# Shaping a minibinder for a DUF2958 domain-containing protein

Target, a DUF2958 domain-containing protein: MTTMKLLTKAIRLKLEANARKTEIEGEDDHRPVVKLFDPCGAATWLLTEIEGDIAFGLCDLGMGSPELGSVSISELEAITGPLGIGIERDQYFEAEMTISEYAEAARASGSIAA

Starting binder: MKFSELKKFSVLLKEKGDEVNKEARRLYKEGKVEKISGLAVKKKGSNKYNVMLWIFANEEGKIVSYQFVFEVTEEELEELRQ

The predicted pose of the binder on its target:
Amino acid sequence: MTTMKLLTKAIRLKLEANARKTEIEGEDDHRPVVKLFDPCGAATWLLTEIEGDIAFGLCDLGMGSPELGSVSISELEAITGPLGIGIERDQYFEAEMTISEYAEAARASGSIAA
Amino acid sequence: MKFSELKKFSVLLKEKGDEVNKEARRLYKEGKVEKISGLAVKKKGSNKYNVMLWIFANEEGKIVSYQFVFEVTEEELEELRQ
């Protein structure tokens, strides 16, 4: 095992279902499905949709400018620190709001609070 | 693109750097950089990306790290991916 998987099968299916709802029904203000974070820094991702390797959500790179955007899951999985510590999934995360509500709160405070 | 290519890394630091980049450039010139990890986040509704680099160096047996975030155009990103 050379890379830690960030998404379980269940999480990926939910993200894919949300992407279909956006495409087919125009419903795009989903509750985040998963939170990923850098345990060695301030970066945080709240993801709502995925298509293939590209996930969409609220992306906070720890520089005071959280923004909606897209990110490659394989790129996230390839990040490793000096002790083998990389990006992790928050196993305790439960969404309390929709992605737009998270985005508005994060814009006001300069970071994701989840 | 693999951000581990030192030539492309030095271009990013030179073009997007500030005072914080001096230490990363020093470590690169001294041959102490061991690993570069990178991530690109595409901004919604834009052809612009935020690129995050993690730079890991060995300084006398200790691993030190630096993190940088740059805004780049799609063209700049494609150059880095080659």

All structures and binding outcomes here are computed predictions, and none has been measured in an experiment.

## Across the binder's strands

Would a binder carrying S37G, N50Y, F56E and V69L be predicted to bind the target less well than the starting design, the first baseline? Yes, it is predicted to bind far less well.

The swaps leave no reliable pose. In the baseline, binder S37 and N50 only graze the target, while binder F56 rests on target G81 and P82, and V69 on target L61 and M63. Replacing a ring with a charge at a nonpolar patch may be costly, but this round cannot separate the four swaps.

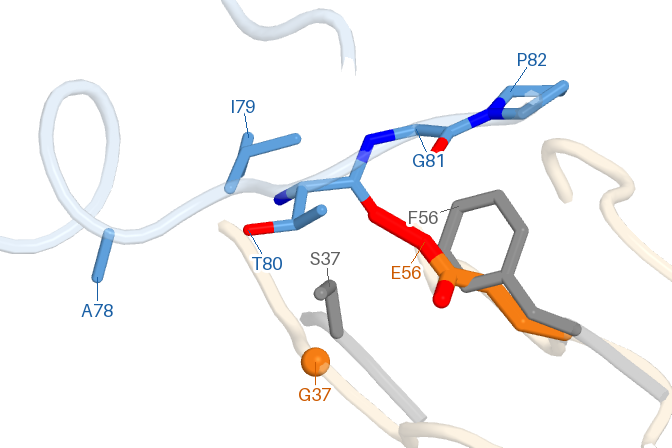
Binder swaps F56E and S37G beside target A78 through P82, with old side chains gray, new ones orange and target residues blue. These views use one predicted model apiece and draw its polar contacts as dashes; some don't hold up in repeat predictions, and the text doesn't count them.

Would one expect K42P to loosen binding relative to the baseline? Yes, much weaker binding is predicted.

Binder K42, on the second strand, forms a backbone-to-backbone hydrogen bond with target S70. Proline lacks an amide hydrogen and constrains the chain, so it probably disrupts this strand pairing. The variant has no dependable placement.

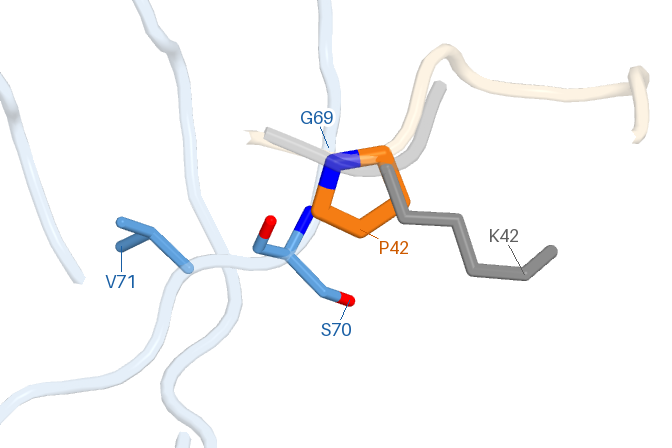
K42P, overlaid on the earlier pose, near target G69, S70 and V71.

Do L39E and V41M together weaken or strengthen modelled binding? They weaken it in the prediction.

On the same strand, binder L39 lies against target W45, V71, E75, L76 and I79, and V41 against target C59, L61 and V71. The variant's position is uncertain. Glutamate would bring a charge into mostly greasy surroundings beside an acid, and methionine may be too long, so either could be responsible.

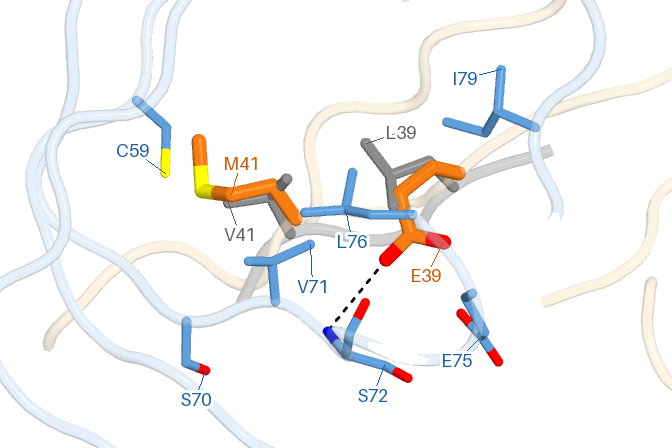
L39E and V41M near target C59, V71, E75, L76 and I79.

Following L39I, V41I, K44I and W54L, how does the binder compare with the baseline? Its predicted binding is far worse.

No convincing complex emerges. Besides altering L39 and V41, this round shrinks binder W54, which leans on target I79 from the third strand. It also replaces the binder's loop residue K44, which touches target F56 and L68 and shares a backbone hydrogen bond with L68. All the new side chains are hydrophobic, which suggests that greasiness needs the proper shape here.

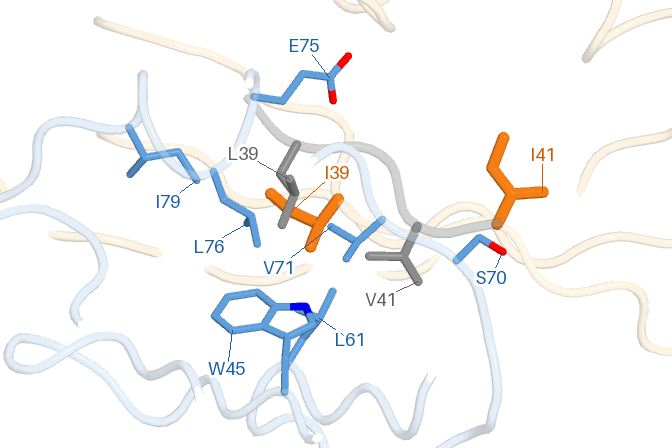
L39I and V41I among target W45, L61, V71, L76 and I79.

## The second strand and its neighbors

Which is expected to bind more tightly, the baseline or a variant with S37N and G38D? The variant is predicted to, and it becomes the baseline.

Binder S37 only brushed target A78, I79 and T80. N37 settles against I79 and hydrogen bonds to the T80 backbone, plausibly because its amide reaches farther than serine's hydroxyl. Binder position 38 has no lasting contact before or after, while V41 adds target G69. The new contacts point toward N37, although the gain belongs to the pair.

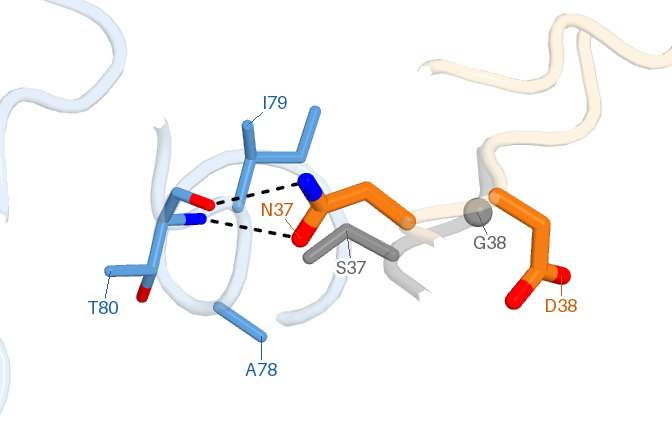
S37N and G38D beside target A78, I79 and T80.

Would N37Q, V41L, K42S and K43Y be expected to make the binder hold less well than this baseline? Yes, far less well, according to the prediction.

The variant cannot be placed with confidence. Longer side chains might overshoot the fit of binder N37 at target T80 or crowd the site around binder V41. Binder K43 also gives up a positive charge beside target E67. Serine could in principle keep binder K42's backbone bond, but its own effect is unknown.

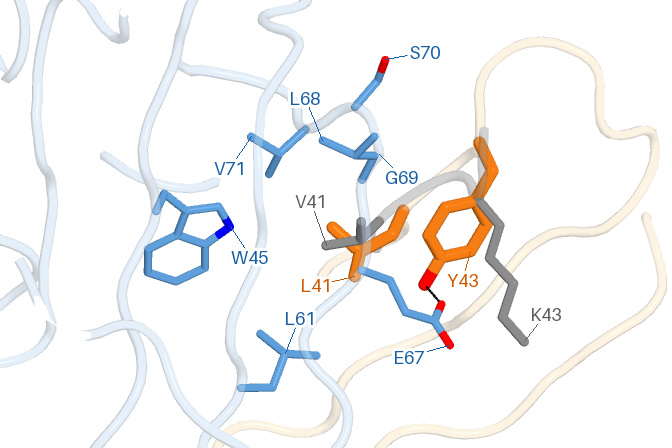
V41L and K43Y near target L61 and E67 through V71.

Is weaker binding predicted after L39I, K42P, M52L and V69M? Yes, the predicted loss against the baseline is large.

The model finds no trustworthy pose. Binder M52 and V69, on the third and fourth strands, both cover target L61 in the baseline, and L39 sits by target W45. K42P was already damaging alone, so this round says little about the other three swaps.

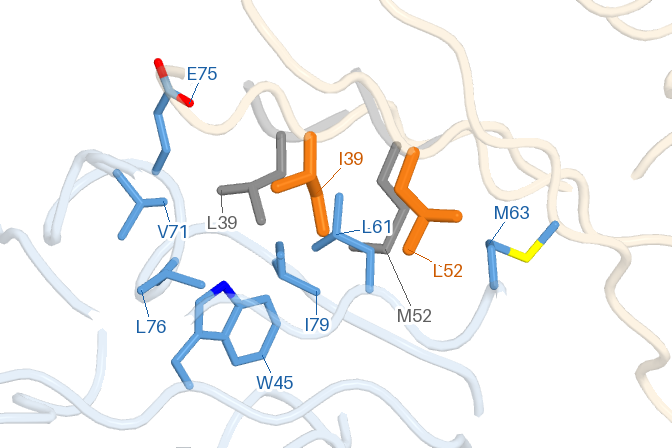
L39I and M52L, overlaid on the earlier pose, near target W45, L61, M63 and I79.

## Around target D38 and L61

Does Q67G weaken or strengthen computed binding? It sharply weakens predicted binding relative to the baseline.

Binder Q67, on the fourth strand, hydrogen bonds to target D38. Glycine has no side chain to offer the acid, and its flexibility may also unsettle the strand. The variant lacks a reliable pose.

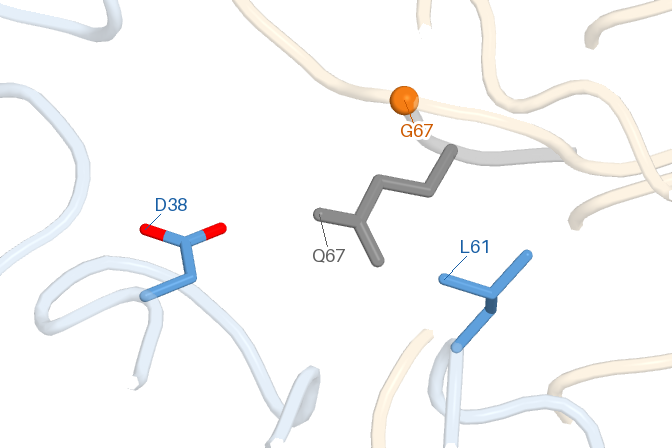
Q67G near target D38 and L61.

After V41P, how does the binder measure up to the baseline? It is computed to bind far worse.

Binder V41 nestles among target C59, L61, G69 and V71, between A40 and K42, two binder residues with backbone bonds to the target. Proline is close to valine in size, so a distorted strand seems a likelier cause than bulk. With no credible complex, that remains an inference.

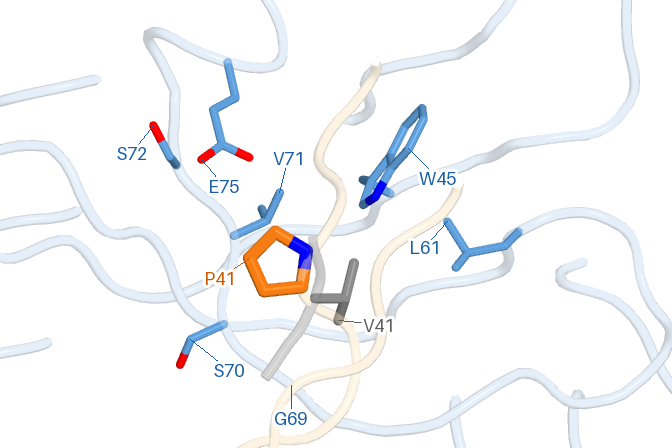
V41P, overlaid on the earlier pose, near target L61, G69, S70 and V71.

Compare the Q67R variant with the baseline: which is expected to bind more tightly? The variant comes out ahead in the prediction, and R67 is carried forward.

Glutamine's hydrogen bond to target D38 gives way to a salt bridge, and arginine also hydrogen bonds to the backbone of target C40. Binder W54 gains contact with target C40, G81 and P82. Since this swap comes alone, the improvement is its own. A long, positive hydrogen bond donor appears to suit this acidic loop.

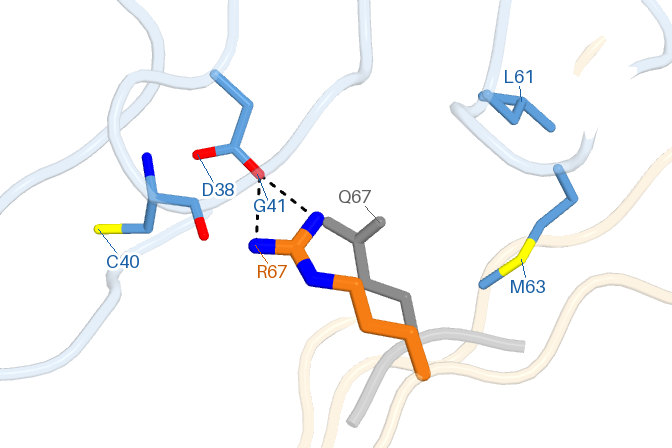
Q67R near target D38, C40, G41 and L61.

## Along the paired strands

Would a variant with N37Y and K44L be expected to bind less well than the baseline? Yes, the modelled drop is steep.

Tyrosine may be too bulky where binder N37 meets target I79 and T80. Leucine, being branched and uncharged, may not reproduce how binder K44 lies along target F56 and L68. The pose is too uncertain to tell which matters.

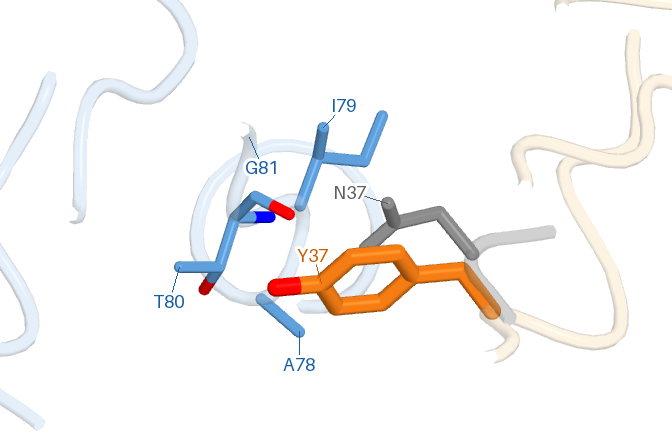
N37Y, overlaid on the earlier pose, beside target A78 through G81.

Should one expect a variant with L39R, K42R, K43S and R81E to bind more weakly than the baseline? Yes, far more weakly is the prediction.

These swaps remove the positive partners of two salt bridges, binder K43 with target E67 and binder R81, on a helix, with target E75. They also put a charge at the binder's largely hydrophobic position 39. Any of these could explain the absence of a convincing pose, while K42R is chemically the mildest change.

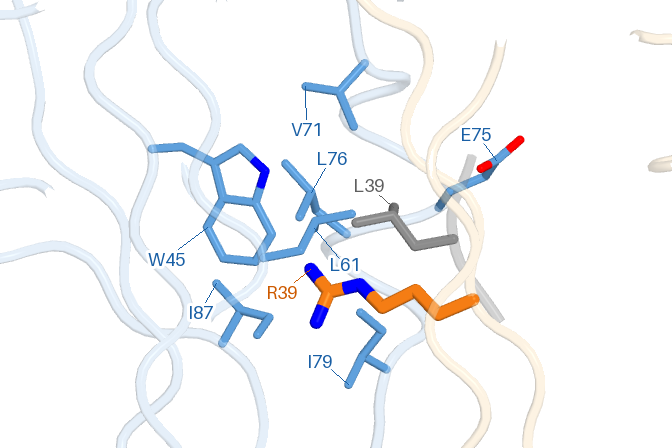
L39R, overlaid on the earlier pose, among target W45, V71, E75, L76 and I79.

Do K35Q, L39R, K42M and N50H weaken or strengthen the baseline's modelled hold? They are predicted to weaken it greatly.

Binder K35 only skims target A78 and T80, and N50 skims target L61 and E67. The variant has no well-supported placement. L39R is a plausible culprit because it disturbs so much packing, but it is never tested alone.

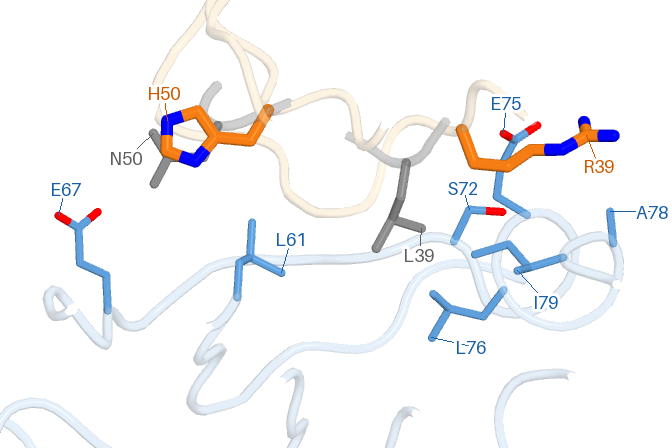
L39R and N50H near target L61, E67, E75, L76 and I79.

Following V41A and V69I, how does predicted binding compare with the baseline? It is far worse in the model.

Binder A41 keeps only target C59, losing L61, G69 and V71, whereas I69 still meets target L61 and M63. Binder L39's packing and A40's backbone bond with target E75 both disappear, as does W54's contact with target C40. Alanine may underfill the site and let the strand slip, though V69I could contribute.

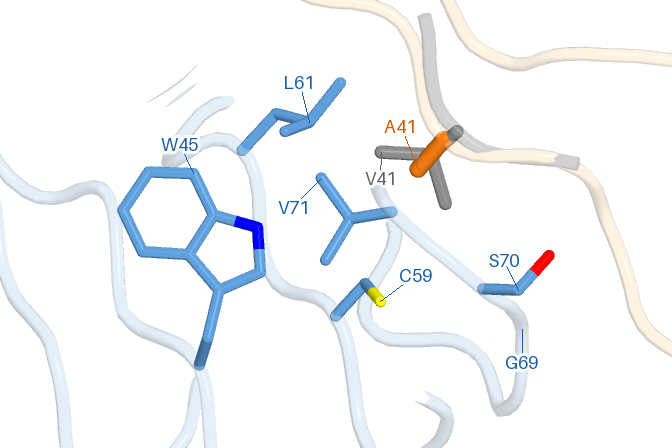
V41A among target C59, L61, G69 and V71.

## Facing the target's loops

Which is computed to bind more tightly, a variant with R67I and V69H or the baseline? The baseline has the better predicted binding.

Binder I67 merely grazes target D38 and G41, giving up arginine's salt bridge and its bond to target C40. Binder H69 keeps target L61 and M63 and adds a hydrogen bond to the L61 backbone, while K43 loses its packing against target E67. The new bond apparently cannot offset these losses.

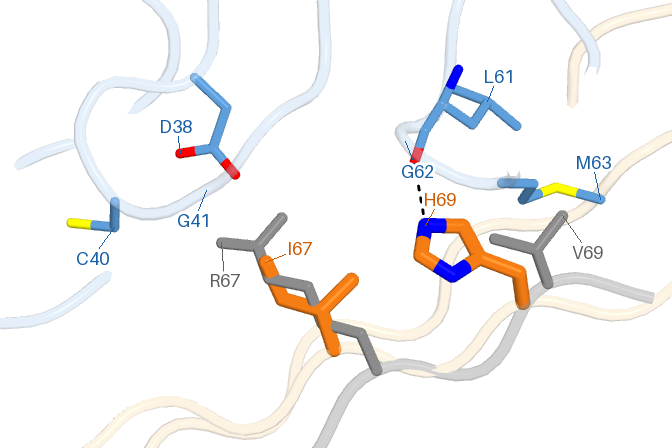
V69H and R67I near target D38, C40, G41, L61 and M63.

Would F9Y, E34K, W54F and F56Y be expected to leave the binder holding less well than the baseline? No, it is predicted to bind better, and all four swaps are kept.

Binder F54 retains target I79 and reaches I87, letting go of C40, G81 and P82. Binder Y56 still covers target G81 and P82. Binder Y9 and K34, at positions that had no steady contact, lightly touch target M63 and P82 respectively.

Elsewhere, binder K35 now lies against target T80 and bonds to its backbone, and R67 rests on target C40, although L39 loses target V71, E75 and L76. The smaller ring at binder position 54 may let this region settle differently, but no single swap can take the credit.

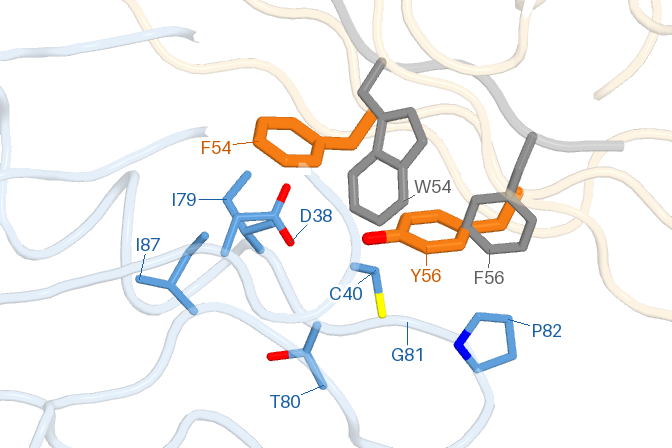
W54F and F56Y near target C40, I79, G81, P82 and I87.

Are Y9Q, N37T, D38N and R67N predicted to give weaker binding than the baseline's? Yes, much weaker binding is predicted.

Binder N67 loses both the salt bridge to target D38 and the packing on C40. Binder T37 only brushes target I79, and the faint contacts of binder positions 9 and 38, with target M63 and I79, vanish. Binder L39 regains target V71, E75 and L76 without rescuing the design. Losing arginine is a likely contributor, consistent with the other swaps at that position.

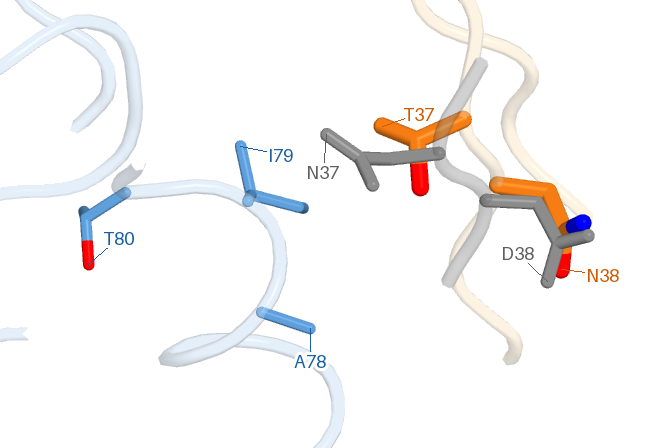
N37T and D38N beside target A78, I79 and T80.

## The whole interface

The best design carries S37N, G38D, Q67R, F9Y, E34K, W54F and F56Y. It is predicted to bind far better than the start, with a confidently modelled interface.

Its sequence: MKFSELKKYSVLLKEKGDEVNKEARRLYKEGKVKKINDLAVKKKGSNKYNVMLFIYANEEGKIVSYRFVFEVTEEELEELRQ

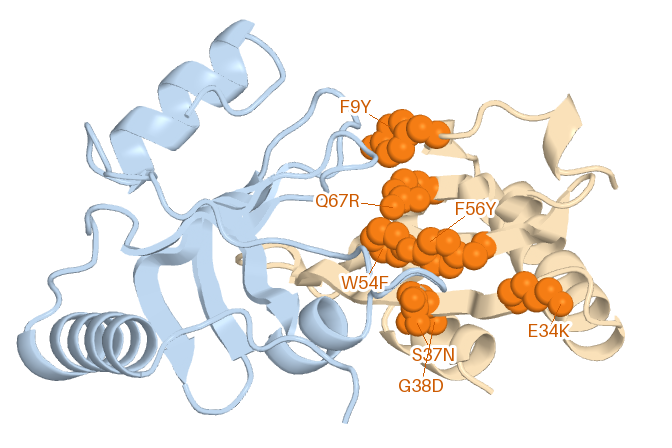
The final complex, with the target pale blue, the binder pale orange and side chains that differ from the start as orange spheres.

The predictions favor an unbroken second strand, with backbone bonds from binder A40, K42 and the adjoining loop's K44 to target E75, S70 and L68. Binder L39 and V41 supply hydrophobic packing, and every variant altering either fares worse, though usually alongside other swaps. Binder M52, V69 and V11 cover the greasy patch at target L61 and M63.

Toward the target's loops, the predictions favor aromatic rings at binder 54 and 56, asparagine at 37 against target I79, and K35 at target T80. Positive side chains face the target's acids: binder K43 at E67, R81 at E75 and, with the clearest evidence, R67 at D38.

The predictions argue against proline at binder 41 or 42 and glycine at 67. Less certainly, they disfavor a charge at 39, resizing valine 41, and trading arginine 67 for a shorter, neutral side chain.